The target is an archaeal protein containing a DUF3795 domain. Its sequence is: MSNLFSPCGINCAACPWYKGEMEPQCAGCYAVEGKPFWGTCEAFSCAAEHGVEHCGLCSDFPCREFMTRYDPREGPENALMRAGLLAYRAKYGDEEALELLEKAESYEKPE

The site is made mostly of loops, with a few helical residues, and mixes aromatic and charged side chains. The binder is a nanobody that starts from this sequence: QVQLVESGGGVVQPGRSLRLSCAASGFTSRVVVMGWYRQAPGKQRELVARIIINDGETNYADSVKGRFTISRDNSKNTMYLQMNSLKPEDTAVYYCAAFETYGGLKPLLHWGQGTQVTVSS

Predicted starting complex, target first:
């Protein structure tokens, strides 16, 4: 189980609070049991109640609550991206999903 | 959108006090941390003090502990930094900052314009 991957598909390795670049430092969703400094995370609680490690393993996934959980100023693209990531994670595991994320974050488009 | 406006800076003698204010507008439940940063000439911006909105927990840079106090007035959407026993090394531009997140999603950092604090004899 990777401490770097949240139940809702956020990559802690890229998060400035997890990395300690901002105060307060976040220990990750599993370490704080879904109660990070910003409040209680409903996504974590839901995954725990369904007995799954992350939302991608839930039989109801992708559910409306997941797909509508995005910043209205940014729109739904983040939710779509996290849904795809969690589907990949559910099939191939944490390590492959994190490798794909790292590749996406460092990807240089060919000319 | 969160907008931050600092006030209260000025020139003071060592040992004196100043109180900085940060007026916030567009404040939402997505703002999770507010704080004060400062930047002296030729140096990187550094944390001075921050307050977690959820539970009011504060933290301070070691160099200001016991001298500076961060506080917030929720009724006026205003954050304060009480700076006592000022020293020449406190000379800097002081920035108000607000950190947003949407349920743990990508953080968004807002800065004020800054206010100059100069401590000299």
């Amino acid at each position: 189980m990777s401490n770097l991957f949240s139940p809702c598909g956020i990559n802690c390795a890229a998060c400035p609070w997890y990395k300690g670049e901002m105060e307060p430092q976040c220990a990750g969703c599993y370490a704080v049991e879904g109660k990070p400094f910003w409040g209680t995370c409903e996504a974590f609680s839901c995954a725990a109640e369904h007995g799954v490690e992350h939302c991608g393993l839930c039989s109801d996934f992708p559910c409306r609550e997941f797909m509508t959980r995005y910043d209205p100023r940014e729109g739904p693209e983040n939710a779509l991206m996290r849904a795809g990531l969690l589907a990949y994670r559910a099939k191939y595991g944490d390590e492959e999903a994190l490798e794909l994320l790292e590749k996406a974050e460092s990807y240089e488009k060919p000319e | 959108q969160v907008q931050l406006v600092e006030s209260g800076g000025g020139v003071v003698q060592p040992g004196r006090s100043l109180r900085l204010s940060c007026a916030a507008s567009g404040f939402t439940s997505r703002v999770v941390v507010m704080g004060w940063y400062r930047q002296a000439p030729g140096k990187q911006r550094e944390l001075v003090a921050r307050i977690i909105i959820n539970d009011g927990e504060t933290n301070y840079a070691d160099s200001v502990k016991g001298r500076f106090t961060i506080s917030r007035d929720n009724s006026k959407n205003t954050m304060y930094l009480q700076m006592n026993s000022l020293k020449p090394e406190d000379t800097a531009v002081y920035y108000c900052a607000a950190f947003e997140t949407y349920g743990g999603l990508k953080p968004l950092l807002h800065w004020g314009q800054g206010t100059q604090v100069t401590v000299s004899s």

All structures and outcomes here are computed rather than measured, so every effect on binding is a prediction. Numbering is sequential along each chain and follows no antibody scheme.

The starting design is the first baseline, meaning the best design so far, on which each variant is built. Its CDR3 supplies most of the interface: F99 rests on target W17, Y102 on target Y70, D71 and P72, L105 on target I10, Y70 and R82, and L108 on target R73. Binder G103 makes a backbone hydrogen bond to target R69, and V32 in CDR1 meets target W38.

Grafting G104E onto the baseline is predicted to loosen its grip on the target. This CDR3 glycine only grazes target W38 and R69, and with glutamate the binder has no reliable placement. The loop as it sits here may lack room for a long, charged side chain.

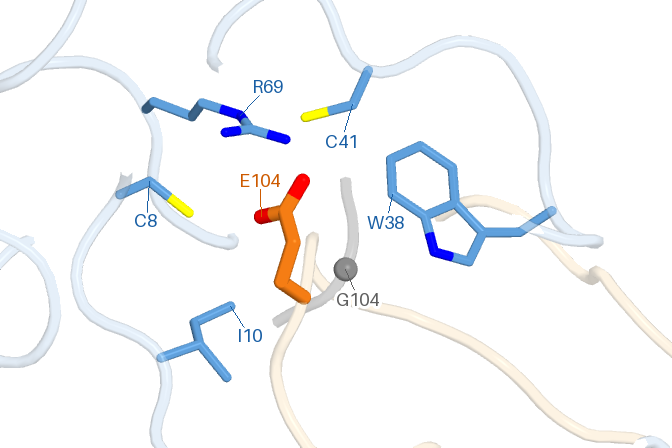
G104E is shown with the old residue in gray, the new one in orange, and target residues including W38, C41 and R69 in blue. Each close-up shows one of several predicted models, with close polar atoms joined by dashes; the text goes by what most predictions agree on, which may be fewer bonds.

Following V32F, the binder is expected to bind less tightly. Valine lies against target W38, whereas the phenylalanine variant yields no dependable pose. An aromatic ring can pair well with tryptophan, but this one may be too bulky for the space.

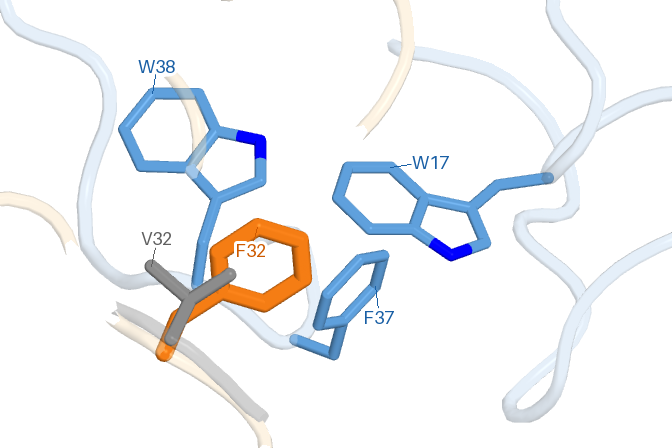
V32F is shown with target W17, F37 and W38.

As a result of E100D, G103L and L105E together, predicted affinity decreases. In the baseline, E100 has no stable partner, G103 hydrogen-bonds to target R69, and L105 touches target I10, Y70 and R82. The variant's contacts are uncertain. Putting a charge against isoleucine and tyrosine is a plausible cost, but the three mutations cannot be judged separately.

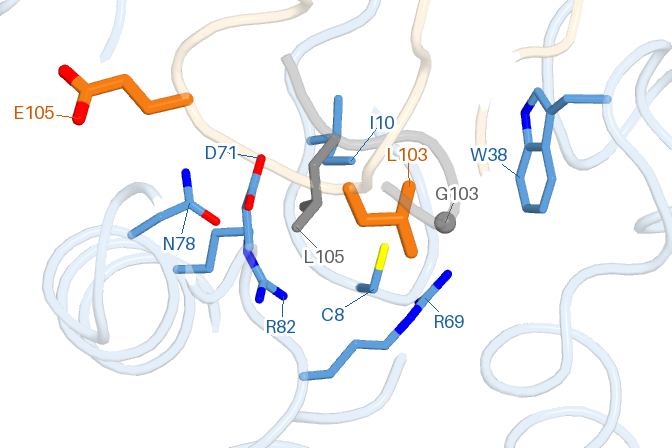
L105E and G103L are shown with target I10, W38, R69 and R82.

Adding G104A to the baseline leaves its modelled grip about the same. Alanine packs against target C8 and R69, and binder G103 gains a backbone-to-backbone hydrogen bond with target A43. A methyl group seems to fit, but the added contacts bring no clear benefit, so the baseline keeps glycine.

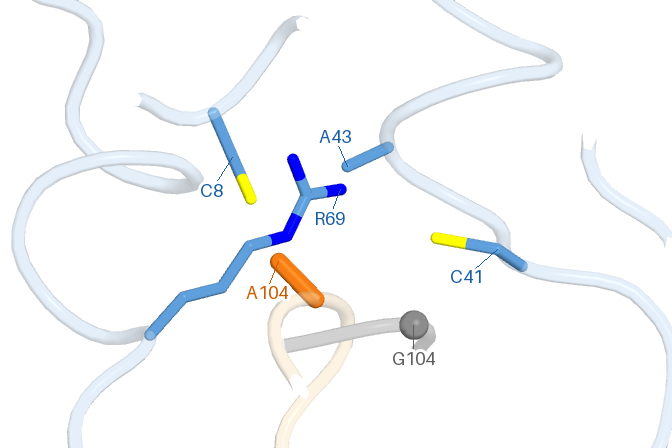
G104A is shown with target C8, C41, A43 and R69.

Following G103R, G104E and K106P, the binder is predicted to bind more tightly, and this variant becomes the baseline. R103 keeps the backbone hydrogen bond to target R69 and adds a salt bridge to target E65, although it also lies against the like-charged R69. E104 makes a backbone hydrogen bond to target W38 and packs along W38, G39 and C41. Where lysine has no lasting contact, P106 nestles against target I10, C15 and W38.

The pose shifts as well, with binder L105 trading target I10 and R82 for R69. Since G104E alone is unfavorable, its effect may depend on its neighbors. Proline may stiffen the loop in a shape that accommodates glutamate, but no single mutation can take the credit.

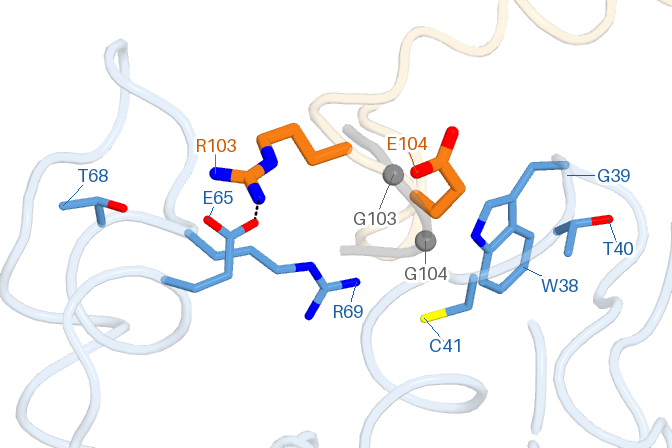
G104E and G103R are shown with target W38, G39, C41, E65 and R69.

As a result of R103E, computed affinity falls sharply. The mutation removes the arginine that pairs with target E65, and no convincing complex emerges. Glutamate could in principle pair with target R69, but the outcome suggests that complementing E65 matters more.

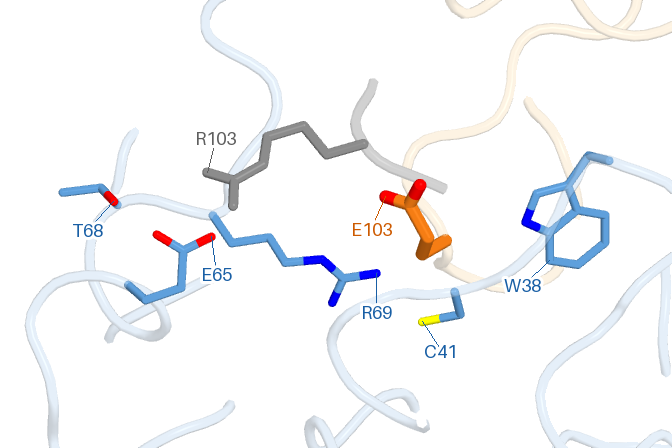
R103E is shown with target E65, T68 and R69.

Grafting V32F onto the current baseline loosens its predicted grip. Phenylalanine touches target W38 just as valine does, but binder V33 loses target F37 and binder L47 loses target E23. The larger ring may push neighboring surfaces apart, a cost apparently not repaid by easing the like-charge contact between binder R103 and target R69.

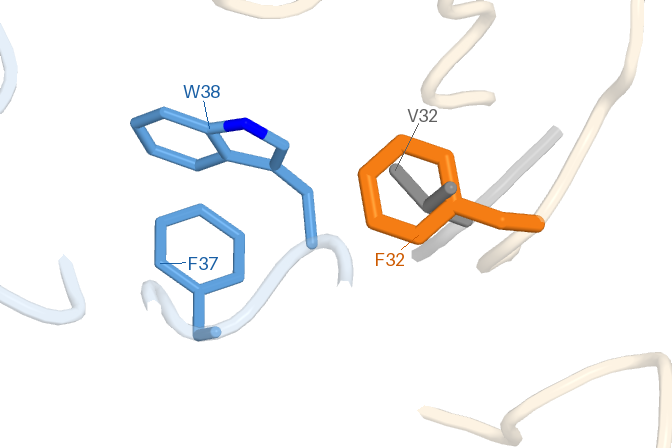
V32F is shown with target F37 and W38.

Following H110D, the binder is expected to hold the target more tightly, and the mutation is carried forward. Histidine at this CDR3 position only brushes target R73, while aspartate forms a salt bridge with it. Binder E100 also gains a backbone hydrogen bond to that arginine, E104 reaches target T40, and L108 reaches target D71, although L109 loses target M22. The new charge pair probably helps anchor this side of the loop.

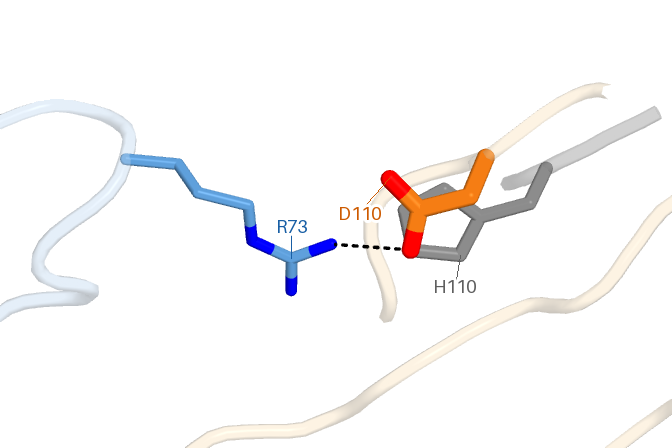
H110D is shown with target R73.

As a result of R50K, P106W and P107Y, predicted affinity drops steeply. In the baseline, R50 in CDR2 forms a salt bridge with target E23, and P106 fits against target I10, C15 and W38. P107 touches target W17 and W38, with a backbone hydrogen bond to the former. The variant cannot be placed with confidence. Two large aromatics may crowd the site and relax the loop, though the lysine could also contribute.

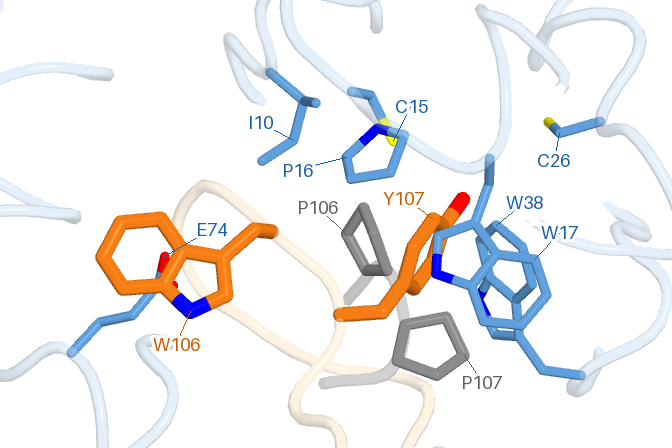
P106W and P107Y are shown with target I10, C15, W17 and W38.

Introducing P106I alone greatly loosens the baseline's modelled grip. Proline's fit against target I10, C15 and W38 gives way to an uncertain pose. Isoleucine is also hydrophobic, so the position seems to need proline's compact ring or its constraint on the backbone.

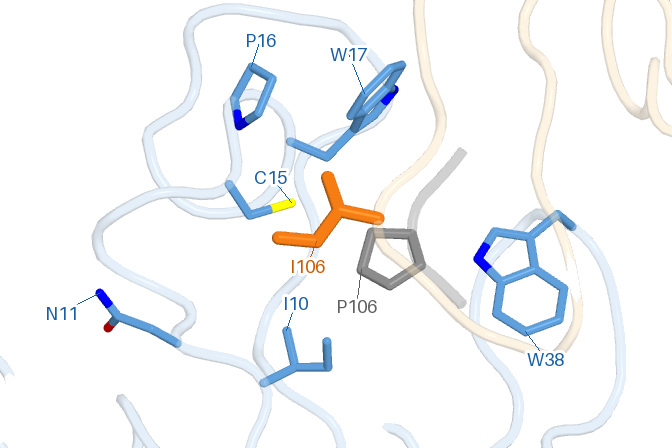
P106I is shown with target I10, C15, W17 and W38.

Following F99V, the binder is predicted to bind far less tightly. Phenylalanine lies against target W17 and M22, and the valine variant has no well-defined binding mode. A short, branched side chain probably cannot cover the tryptophan and methionine as a broad ring does.

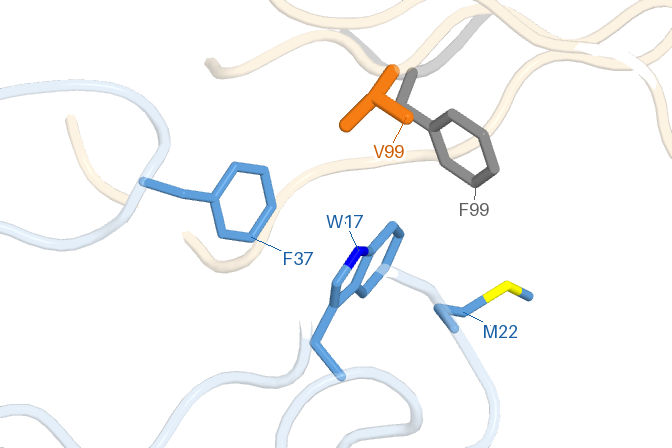
F99V is shown with target W17, M22 and F37.

As a result of V32F, I52L and E104L, computed affinity decreases greatly. In the baseline, V32 meets target W38, I52 in CDR2 meets target P24, and E104 hydrogen-bonds through the backbone to target W38 while lying along G39, T40 and C41. Leucine would remove a like-charge contact with target E42, but there is no trustworthy pose to show any benefit. V32F is already unfavorable alone, so the effect of either leucine remains unknown.

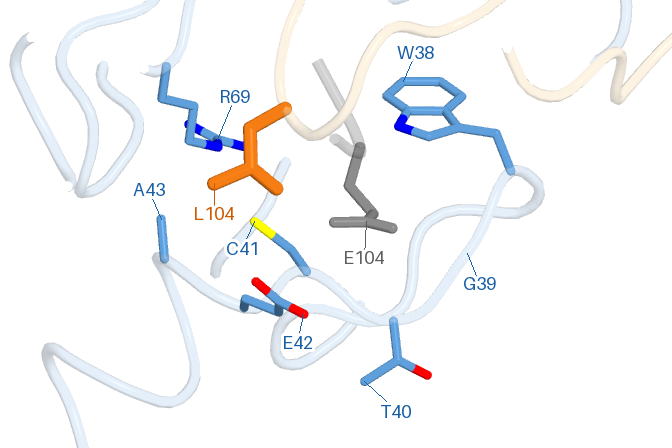
E104L is shown with target W38, G39, T40, C41 and E42.

Grafting V32F by itself onto this baseline severely weakens its predicted grip. Valine's contact with target W38 gives way to an unreliable arrangement, again consistent with crowding. This mutation could therefore account for the preceding loss, though that does not show the two leucines to be harmless.

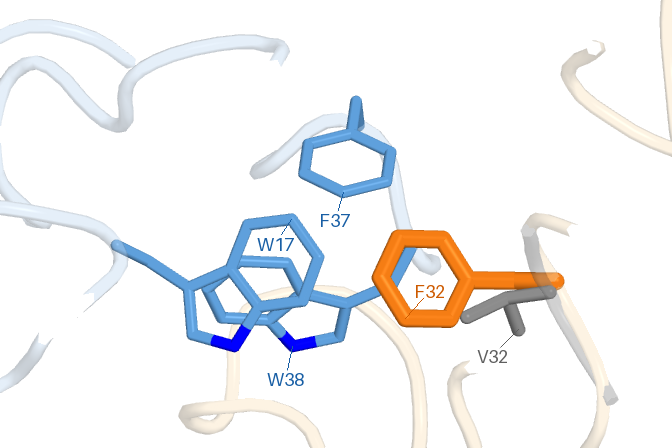
V32F is shown beside target W17, F37 and W38.

Following P107F, the binder is expected to bind much less tightly. Proline sits against target W17 and W38 and makes a backbone hydrogen bond to W17, whereas the phenylalanine variant finds no credible placement. The larger ring may not fit beside the tryptophans, and losing proline may unsettle the backbone.

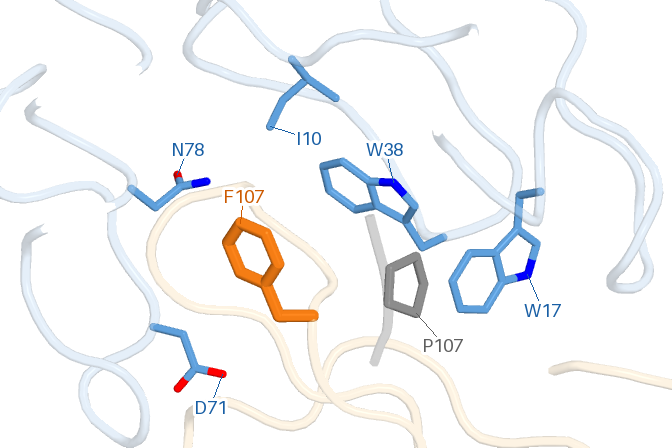
P107F is shown with target I10, W17 and W38.

As a result of P106A, predicted affinity falls by a wide margin. Alanine keeps the contact with target W38 but loses I10 and C15. Binder L108 also loses its backbone hydrogen bond to target R73. With both alanine and isoleucine faring poorly, proline likely supplies loop shape as well as local packing.

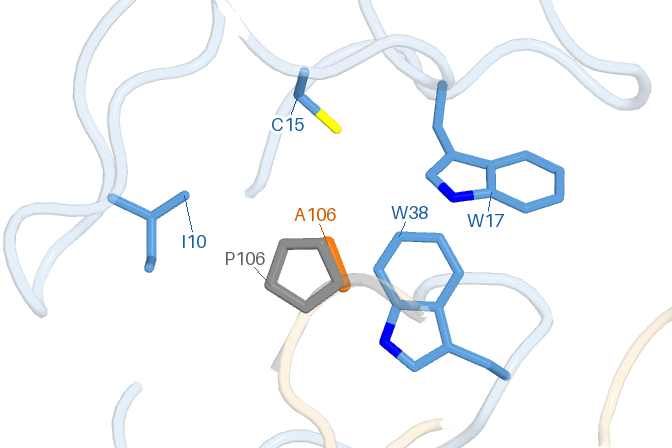
P106A is shown with target I10, C15, W17 and W38.

Grafting V33L onto the baseline improves its modelled grip, and the mutation is kept. Valine at this CDR1 position touches only target F37, while leucine retains that contact and reaches target W17. The longer side chain probably fills spare room beside these aromatics.

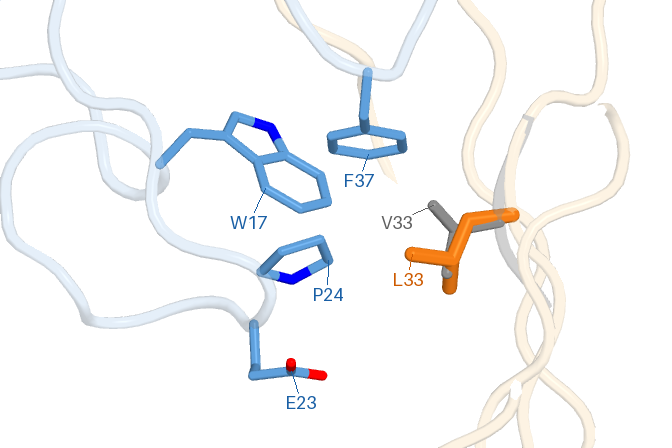
V33L is shown with target W17, E23, P24 and F37.

The best design overall carries V33L, G103R, G104E, K106P and H110D. Its interface is confidently modelled, and it is predicted to bind far better than the start. Its sequence is: QVQLVESGGGVVQPGRSLRLSCAASGFTSRVVLMGWYRQAPGKQRELVARIIINDGETNYADSVKGRFTISRDNSKNTMYLQMNSLKPEDTAVYYCAAFETYRELPPLLDWGQGTQVTVSS

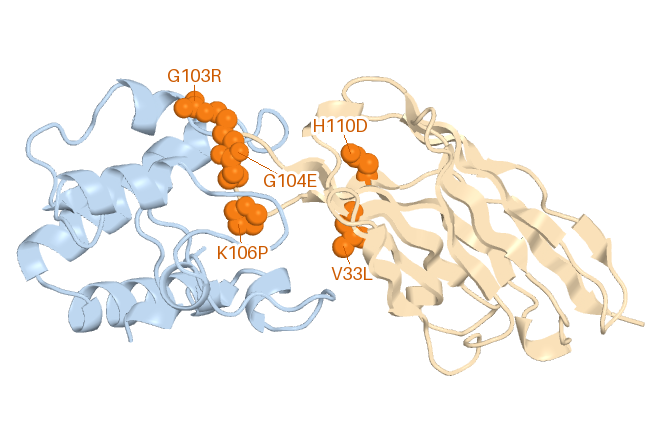
The final complex is shown with the target in pale blue, the binder in pale orange, and side chains that differ from the start as orange spheres.

The predictions favor a binder that fits nonpolar side chains closely around target W17, F37 and W38: an aromatic ring at binder position 99, prolines at 106 and 107, a compact valine at 32 and the longer leucine at 33. Around that core they favor complementary charges, with binder R103 facing target E65 and binder D110 facing target R73. Binder R50, Y102, E104, L105 and L108 also line the interface, though their individual contributions to this design are untested. The predictions argue against phenylalanine at 32 or 107, a small side chain at 99, a negative charge at 103, replacing the proline at 106, and introducing glutamate at 104 without the accompanying loop mutations.